Interviewer: The target is a PAS domain-containing protein from an Anaerolineae bacterium: MTHKADLLTSFFDNADAVMYMKDGQGHFIMVNRRAAELAGLSQEELVGKTSYDLVPKDEADRVSAVDQKVRETRAPLNFKDKLTLPSGEVTLLDHKFPVSIDGYPNAIGGIAIVISE

The starting binder is an antibody Fv: VH: QVQLVQSGGEVKKPGASVKVSCKASGYNITDFGISWVRQAPGQGLEWMGWIDPKNGETNYEQKFQGRVTMTTDTSTGTAYMELRSLTSDDTAVYYCARTPFRVEKSNNADALGVWGQGTTVTVSS VL: DIQLTQSPDSLAVSLGERATINCKSSQSLYNSKARRNYLAWYQQKPGQPPKLLIYWASNRQSGVPDRFSGSGSGTDFTLTISSLQAEDVAVYYCQQDLEFPLTFGGGTKVDIK

Structure prediction before any mutation:
Amino acid sequence: MTHKADLLTSFFDNADAVMYMKDGQGHFIMVNRRAAELAGLSQEELVGKTSYDLVPKDEADRVSAVDQKVRETRAPLNFKDKLTLPSGEVTLLDHKFPVSIDGYPNAIGGIAIVISE
Amino acid sequence: QVQLVQSGGEVKKPGASVKVSCKASGYNITDFGISWVRQAPGQGLEWMGWIDPKNGETNYEQKFQGRVTMTTDTSTGTAYMELRSLTSDDTAVYYCARTPFRVEKSNNADALGVWGQGTTVTVSS
Amino acid sequence: DIQLTQSPDSLAVSLGERATINCKSSQSLYNSKARRNYLAWYQQKPGQPPKLLIYWASNRQSGVPDRFSGSGSGTDFTLTISSLQAEDVAVYYCQQDLEFPLTFGGGTKVDIK
């Protein structure tokens, strides 16, 4: 049944939460509709980009440091951050976690809620 | 693949109008702003104006105000630029170009990330 | 309106050598809220549309070779081609996207010496 795959895709793309996965080098490898909207890109255009493509370097450095902590500890964490995206400032409550998946060593995932914009 | 494909070249007489089309593919035209830029033979780039395809809001360079109309047809994914009362000074290649990021506010200036192939307009008597 | 002055108007550089192009703005292109300089660089080859190389003064667009880099802030900006290749022969333009109307520099023609 492809109906279950359709249900999961609909859930993923209709959630108001930002959902994403990054490889070990910080490239987005999977993003939902809300993540793409927030980044100011289509989902296809956001895949392959990093935080350095989207926010000022100091903000991207901070995001990368938190991502690296998740990779090193292999444990989830919550991280509140204020980001200067192309469309403006947002404040996110981001829950980051390690992901084990063949072909993507040190992958991480995240679910984030926009708490101001 | 994100693309902007423009209509073919045109030869016009002074006093006529020209309407150049710019068909967007590979993305939803309402998500990104469109600018029009022209280049006279041997000259540099000249910005003409911008349109937000979501709501039709425009910002025109002062020298074209009153002579230019920029519109979109979201059902076909096509942007249009019409320039009226042509003179020989309007002989140029006309480009459409899309912003690199989604435009959320009409007053945000932006770079030009994706360009059409250009449309040559020749105005001669 | 913001005026951009490019220098030099043209330059010839030996294959494999560094090319440096300057762009000076009549007013600061720094937006303190966005913490970005709104300056872009384009490459244009004969018969082709311009191609975006650099946005926000120093961010390389996807697919642009590493030999292209942008630097500078405020009013003074530089495009550097670290090792000129034959395919880099073109006219280069700077452009401010801080405010409407968008404005371009006059261009710099780069040739092989």
């Amino acid at each position: 049944m492809t109906h279950k795959a359709d249900l999961l895709t609909s859930f993923f793309d209709n959630a108001d939460a930002v959902m994403y996965m990054k490889d070990g080098q910080g490239h987005f490898i999977m993003v939902n509709r809300r993540a793409a909207e927030l980044a100011g890109l289509s989902q296809e255009e956001l895949v392959g980009k990093t935080s350095y493509d989207l926010v000022p370097k100091d903000e991207a450095d901070r995001v990368s440091a938190v991502d690296q902590k998740v990779r090193e500890t292999r444990a989830p964490l919550n991280f509140k951050d204020k980001l200067t995206l192309p469309s403006g400032e947002v404040t996110l409550l981001d829950h980051k976690f390690p992901v084990s998946i063949d072909g993507y060593p040190n992958a991480i995932g995240g679910i984030a809620i926009v708490i101001s914009e | 693949q994100v693309q902007l494909v423009q209509s073919g070249g045109e030869v016009k007489k002074p006093g006529a109008s020209v309407k150049v089309s710019c068909k967007a593919s590979g993305y939803n035209i309402t998500d990104f702003g469109i600018s029009w830029v022209r280049q006279a033979p041997g000259q540099g780039l000249e910005w003409m104006g911008w349109i937000d395809p979501k709501n039709g809001e425009t910002n025109y360079e002062q020298k074209f105000q009153g002579r230019v109309t920029m519109t979109t047809d979201t059902s076909t994914g096509t942007a249009y630029m019409e320039l009226r009362s042509l003179t020989s000074d309007d002989t140029a290649v006309y480009y459409c170009a899309r912003t690199p990021f989604r435009v959320e506010k009409s007053n945000n200036a932006d770079a030009l990330g994706v360009w059409g192939q250009g449309t040559t307009v020749t105005v001669s008597s | 309106d913001i005026q951009l002055t490019q220098s030099p108007d043209s330059l010839a550089v030996s294959l494999g050598e560094r090319a440096t192009i300057n762009c000076k703005s009549s007013q600061s292109l720094y937006n303190s809220k966005a913490r970005r300089n709104y300056l872009a660089w384009y490459q244009q080859k004969p018969g082709q549309p311009p191609k975006l190389l650099i946005y926000w003064a120093s961010n390389r667009q996807s697919g642009v070779p590493d030999r292209f880099s942008g630097s500078g802030s405020g009013t003074d900006f530089t495009l550097t081609i670290s090792s000129l290749q034959a395919e880099d022969v073109a006219v280069y333009y700077c452009q401010q996207d801080l405010e409407f109307p968008l404005t371009f520099g006059g261009g710099t023609k780069v040739d092989i010496k």

Where do they meet?

Designer: The site spans the target's Gly40 to Glu45, Lys49 to Glu59, and the stretch around Pro86. HC and LC mark the antibody's heavy and light chain residues, numbered sequentially along each chain; unmarked residues are the target's. Every structure and binding outcome here is computed, and none is measured.

Interviewer: Does the candidate with HC Glu104 to Gln bind more tightly than its parent, the starting design?

Designer: Yes, more tightly, by prediction. This CDR-H3 position rests against Ser87 either way, and LC Arg35 loses its packing against Glu59 while keeping the salt bridge. Those contacts don't explain the gain. The candidate becomes the parent.

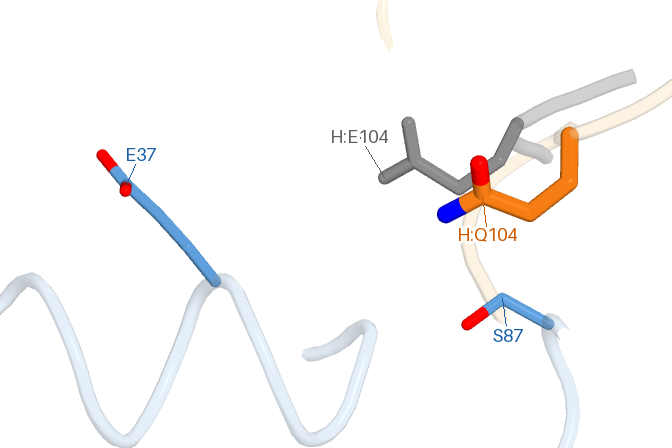
HC Glu104 to Gln, with the old side chain gray, the new one orange, and target Glu37 and Ser87 blue. Each close-up shows one of several predicted models, with close polar atoms joined by dashes; the discussion ignores those that don't recur across predictions.

Interviewer: HC Phe101 to Trp with LC Arg36 to Tyr would impair recognition. True?

Designer: True, predicted recognition suffers badly. In the parent, HC Phe101 lies against Leu41 and Pro86, and LC Arg36 in CDR-L1 hydrogen-bonds to the backbone of Leu54 and Thr84. The candidate has no reliable pose, and neither edit can be blamed alone.

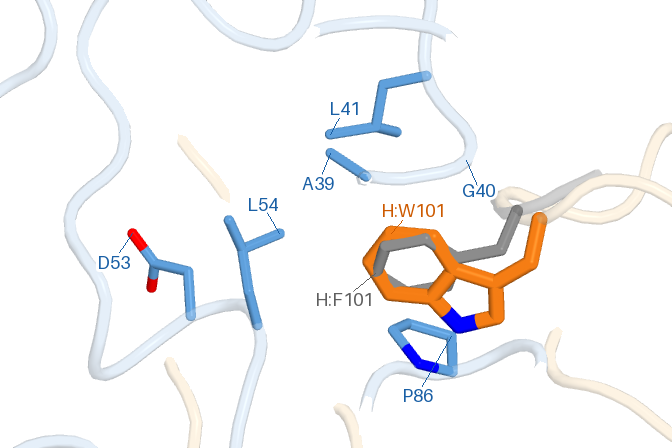
HC Phe101 to Trp, overlaid on the parent's pose near Leu41, Leu54 and Pro86.

Interviewer: Does HC Arg98 to Met with LC Ser62 to Pro do anything to binding?

Designer: Yes, it greatly weakens predicted binding, leaving no dependable pose. Methionine cannot keep HC Arg98's salt bridge to Glu45, and proline lacks a hydroxyl to sustain LC Ser62's hydrogen bond to Lys49. Either loss could matter.

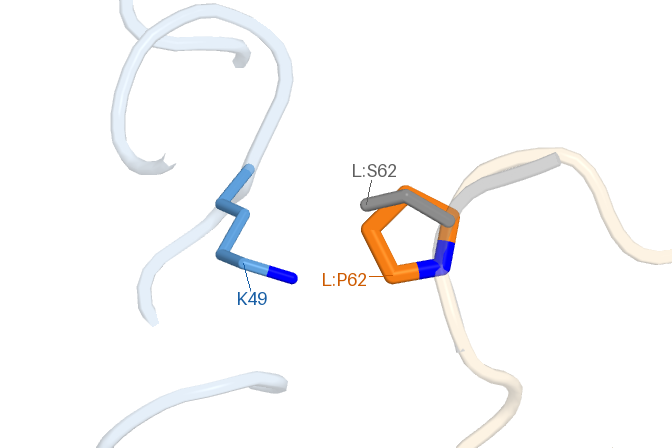
LC Ser62 to Pro, overlaid on the parent's pose beside Lys49.

Interviewer: Is HC Gln104 to Met an upgrade or a downgrade?

Designer: A predicted downgrade. Methionine still meets Ser87, but HC Arg102 loses its hydrogen bond to the Leu41 backbone. Since glutamine beats both glutamate and methionine, the position seems to prefer a polar, uncharged side chain.

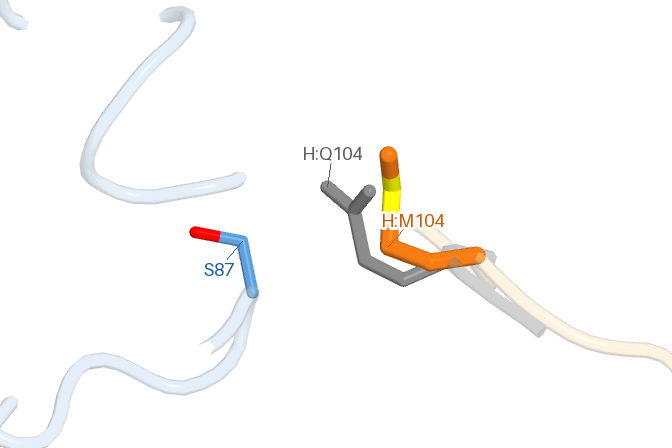
HC Gln104 to Met beside Ser87.

Interviewer: Is binding diminished with LC Arg35 to Trp and LC Asn59 to Asp?

Designer: Yes, sharply in the prediction, and the pose is uncertain. LC Arg35 lies against Pro56 and forms salt bridges with Asp58 and Glu59, which tryptophan cannot make. LC Asn59 hydrogen-bonds to the Tyr52 backbone, and aspartate lacks its amide donor. The two effects can't be separated.

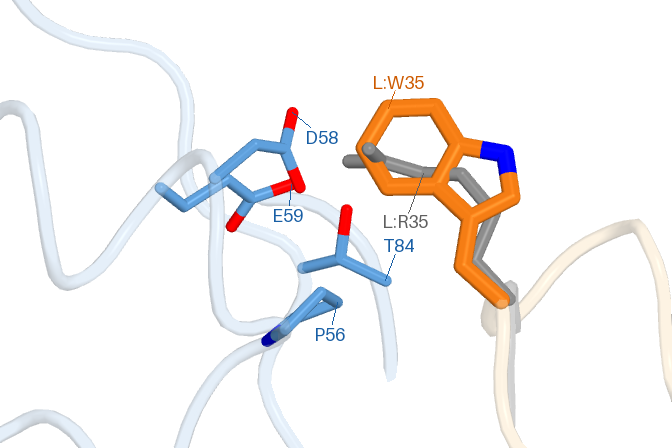
LC Arg35 to Trp, overlaid on the parent's pose near Pro56, Asp58 and Glu59.

Interviewer: How would HC Pro100 to Lys with HC Phe101 to Trp change engagement?

Designer: It greatly strengthens modelled engagement. HC position 100 only grazes Gly40 and Leu41, before and after. HC Trp101 keeps the contacts with Leu41 and Pro86 and adds Gly40 and Leu54, while LC Arg36 gains a hydrogen bond to the Leu85 backbone. The larger ring plausibly fills this hydrophobic patch better, though replacing proline may also help the loop adjust. Both edits pass into the new parent.

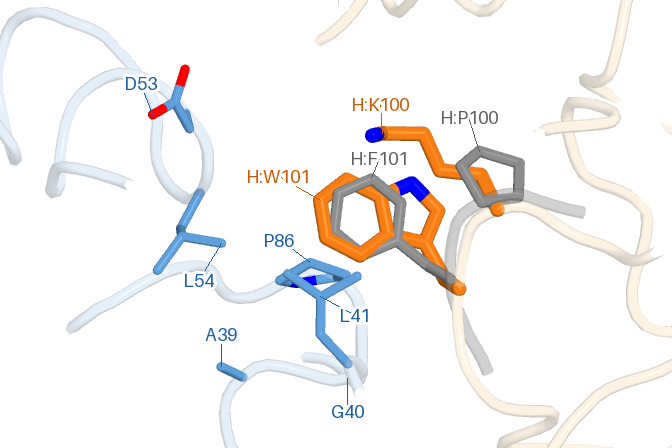
HC Pro100 to Lys and HC Phe101 to Trp, with Gly40, Leu41, Leu54 and Pro86.

Interviewer: Does the HC Phe32 to His candidate bind more tightly than that parent?

Designer: No, it is predicted to bind far less tightly. This CDR-H1 phenylalanine sits against Leu41, whereas histidine merely brushes Gly40 and Glu45. HC Arg102 also loses its bond to the Leu41 backbone. A smaller, more polar ring probably suits the leucine poorly.

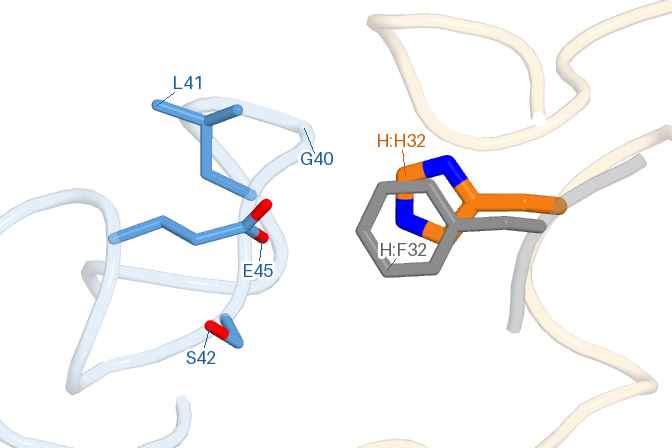
HC Phe32 to His near Gly40, Leu41 and Glu45.

Interviewer: LC Ala34 to Met would impair recognition. True?

Designer: Not true; predicted recognition improves. Alanine at this CDR-L1 position hardly reaches Pro56 and Thr84, while methionine settles against Thr84 and Gly88. Its long, flexible side chain seems to bridge a gap to the target's strands. This candidate is now the parent.

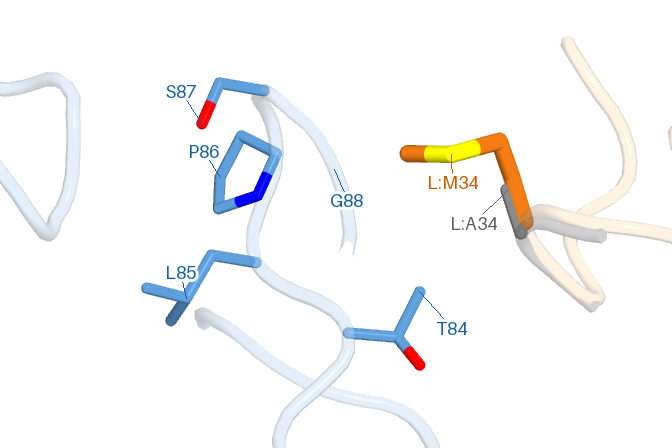
LC Ala34 to Met beside the stretch from Thr84 to Gly88.

Interviewer: Does HC Val103 to Ile do anything to binding at all?

Designer: Not really, it's computed to be about neutral. Neither residue keeps a consistent contact with the target from this CDR-H3 position, so the extra carbon presumably has nothing to engage. The parent keeps valine.

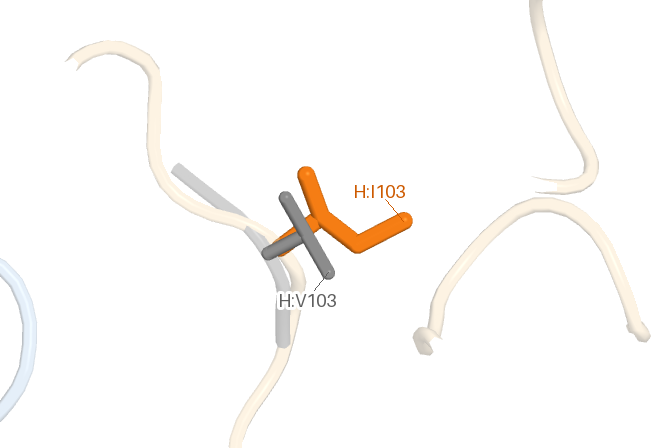
HC Val103 to Ile, with no target residue near enough to draw.

Interviewer: Is HC Phe32 to Met an upgrade or a downgrade?

Designer: A downgrade in predicted binding. Both side chains lie against Leu41, so the contacts alone don't explain it. A flat, rigid ring may cover the leucine better than a flexible chain does.

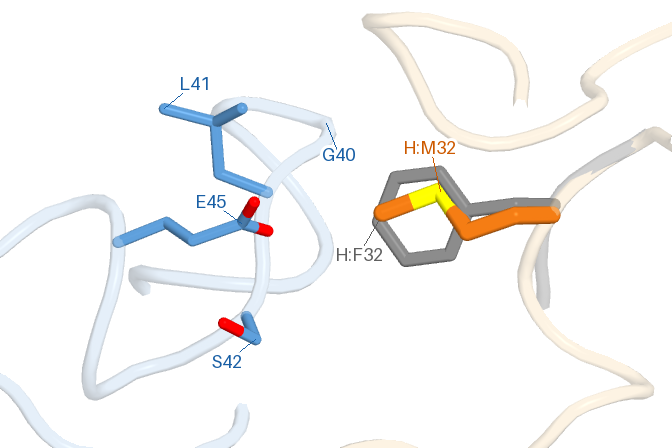
HC Phe32 to Met near Leu41, Ser42 and Glu45.

Interviewer: Is binding diminished with HC Phe32 to Asp?

Designer: Yes, predicted binding falls steeply, with no trustworthy pose. Aspartate would take away Leu41's hydrophobic partner and put a negative charge near Glu45. Methionine costs less than histidine or aspartate, which suggests that hydrophobicity matters here.

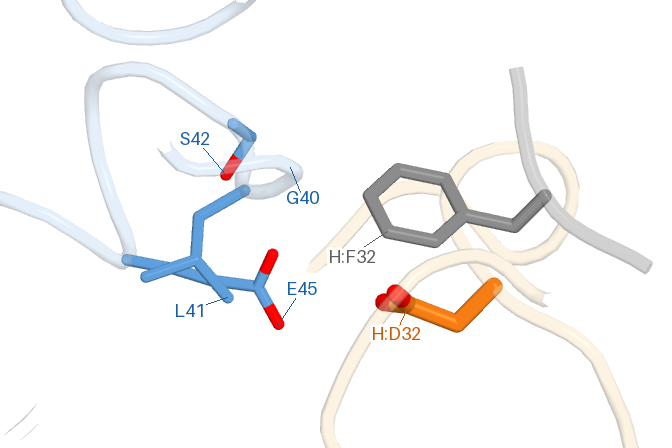
HC Phe32 to Asp, with Gly40, Leu41 and Glu45.

Interviewer: How would LC Arg36 to Ser change engagement?

Designer: It severely weakens modelled engagement, and no clear pose emerges. Arginine hydrogen-bonds to the backbone of Leu54, Thr84 and Leu85, linking two stretches of the target, and serine is probably too short for that. Losing this arginine may also explain the earlier result with LC Arg36 to Tyr.

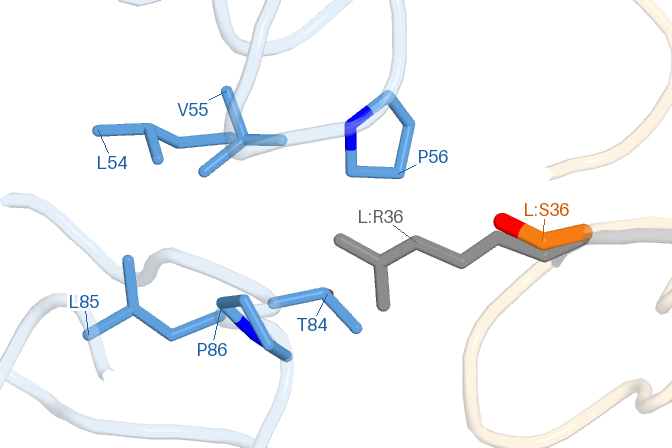
LC Arg36 to Ser, overlaid on the parent's pose near Leu54, Thr84 and Leu85.

Interviewer: Does the candidate with LC Tyr55 to Arg and LC Ser62 to Ala bind more tightly than the parent?

Designer: No, far less tightly by prediction, and it cannot be placed with confidence. The framework residue LC Tyr55 hydrogen-bonds to the Asp53 backbone, and LC Ser62 in CDR-L2 to Lys49. Arginine brings a different shape and charge, and alanine has no hydroxyl, but each edit's share is unknown.

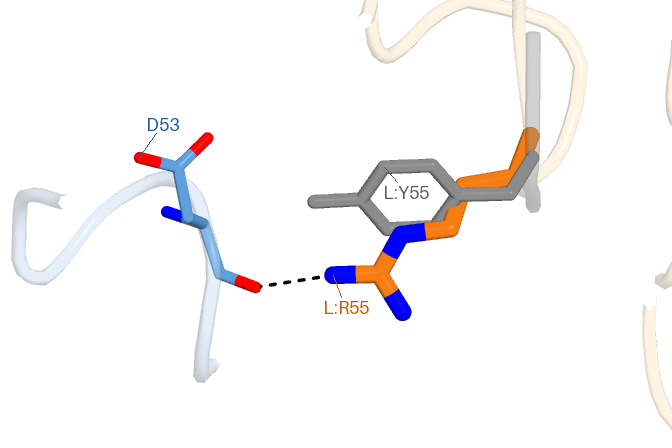
LC Tyr55 to Arg beside Asp53.

Interviewer: HC Arg102 to Leu with LC Tyr55 to Trp would impair recognition. True?

Designer: True, the expected impairment is large. Leucine keeps the packing and backbone-to-backbone bond with Gly40, but loses Glu37 and trades the Leu41 hydrogen bond for packing. Tryptophan likewise leans on Asp53 without bonding to its backbone. Elsewhere, LC Arg36 lets go of Leu85, LC Trp56 of Leu54, and LC Ser62 of Lys49. For this pair, packing seems a poor substitute for hydrogen bonds.

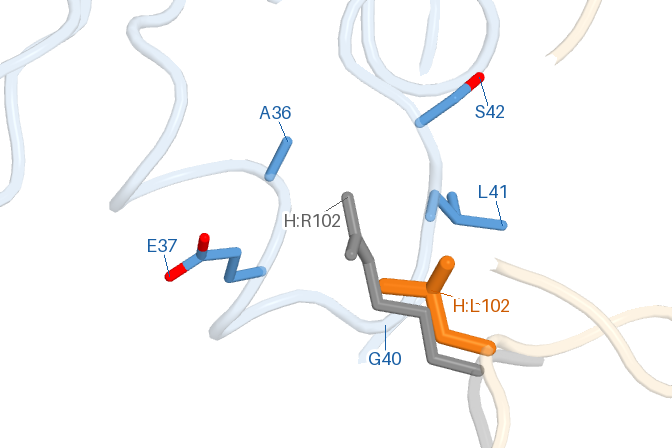
HC Arg102 to Leu near Glu37, Gly40 and Leu41.

Interviewer: Does HC Trp101 to Gly do anything to binding?

Designer: Yes, predicted binding is much weaker, and the pose is unresolved. Glycine removes the ring that covers Gly40, Leu41, Leu54 and Pro86, and may loosen CDR-H3. That supports a large side chain here, without showing how much tryptophan adds over phenylalanine.

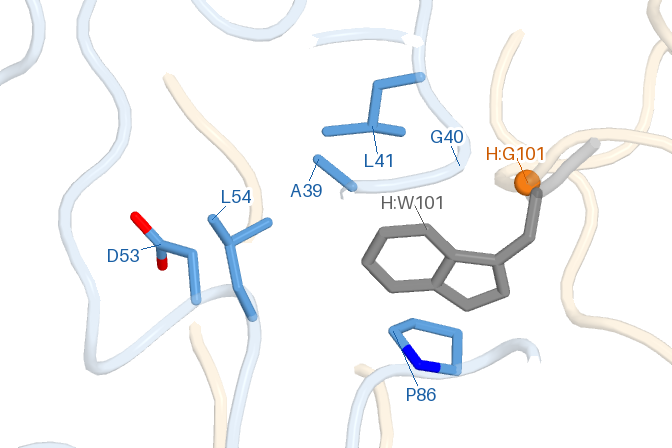
HC Trp101 to Gly, with Gly40, Leu41, Leu54 and Pro86.

Interviewer: Is HC Arg98 to Ile with LC Trp56 to Tyr an upgrade or a downgrade?

Designer: A large predicted downgrade, without a convincing pose. Isoleucine cannot form the CDR-H3 salt bridge to Glu45, and tyrosine offers less surface where LC Trp56 meets Leu54 and Pro86. Both candidates lacking HC Arg98 fare badly, but each carries a second edit.

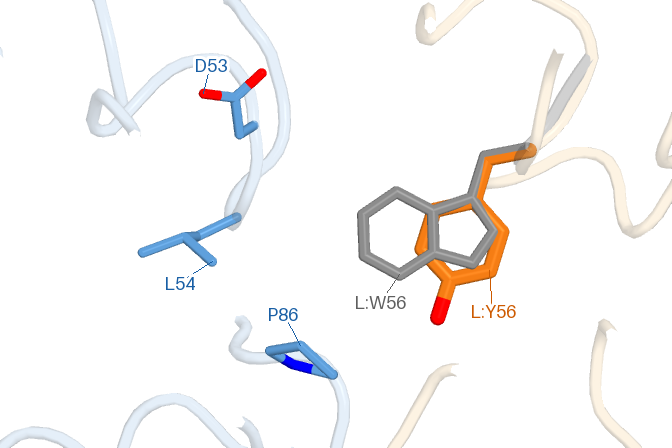
LC Trp56 to Tyr, overlaid on the parent's pose near Asp53, Leu54 and Pro86.

Interviewer: Is binding diminished with HC Arg102 to Glu?

Designer: Yes, computed binding is diminished. Glutamate keeps the backbone bond with Gly40 and rests on Gly40 and Leu41, but loses the Glu37 contact and the Leu41 hydrogen bond. HC Trp101 also parts from Gly40, LC Arg36 from Leu85, and LC Ser62 from Lys49. Like leucine, glutamate lacks arginine's side-chain donors, and Glu37 may repel it.

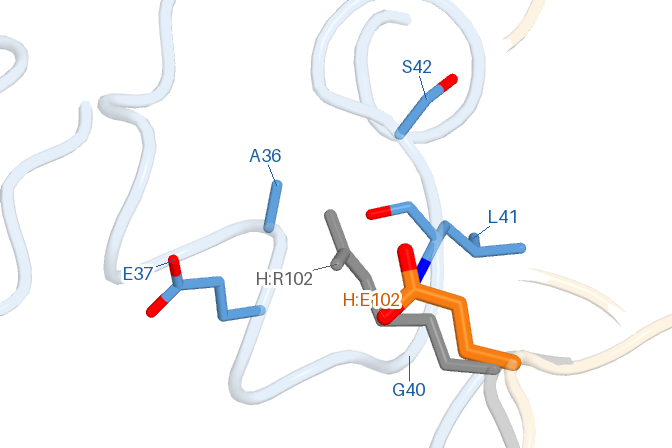
HC Arg102 to Glu near Glu37, Gly40 and Leu41.

Interviewer: Which design comes out best overall?

Designer: The one combining HC Pro100 to Lys, HC Phe101 to Trp, HC Glu104 to Gln and LC Ala34 to Met. Its interface is modelled with confidence, and it is predicted to bind far better than the start.

Its sequence is: VH: QVQLVQSGGEVKKPGASVKVSCKASGYNITDFGISWVRQAPGQGLEWMGWIDPKNGETNYEQKFQGRVTMTTDTSTGTAYMELRSLTSDDTAVYYCARTKWRVQKSNNADALGVWGQGTTVTVSS VL: DIQLTQSPDSLAVSLGERATINCKSSQSLYNSKMRRNYLAWYQQKPGQPPKLLIYWASNRQSGVPDRFSGSGSGTDFTLTISSLQAEDVAVYYCQQDLEFPLTFGGGTKVDIK

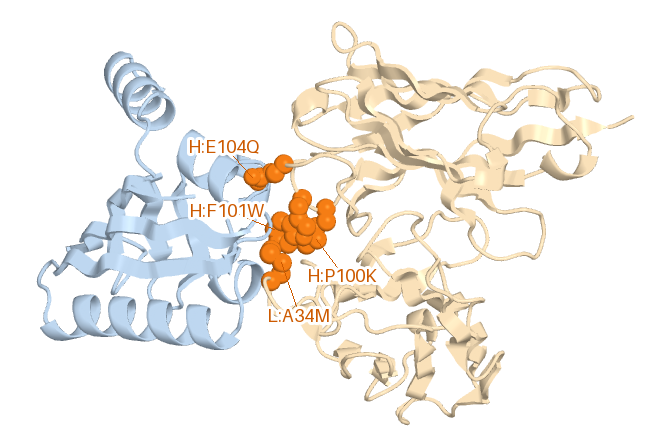
The whole final complex, with the target pale blue, the binder pale orange, and side chains that differ from the start as orange spheres.

Interviewer: What does this target want from a binder?

Designer: The predictions favor aromatic cover for Leu41, Leu54 and Pro86, supplied by HC Phe32, LC Trp56 and HC Trp101, the last accompanied by HC Lys100. Around that patch, they favor long hydrogen-bond donors that reach the target's backbone, LC Arg36 and HC Arg102. Along Thr84 to Gly88, they prefer the reach of LC Met34 and the neutral amide of HC Gln104.

They also favor keeping HC Arg98 and LC Arg35 opposite the acidic residues, and the hydrogen bonds from LC Tyr55, LC Asn59 and LC Ser62, although the evidence for these and for LC Trp56 comes only from paired edits. They argue against polar replacements for HC Phe32, stripping the ring from HC position 101, shortening LC Arg36, or putting an acid at HC position 102.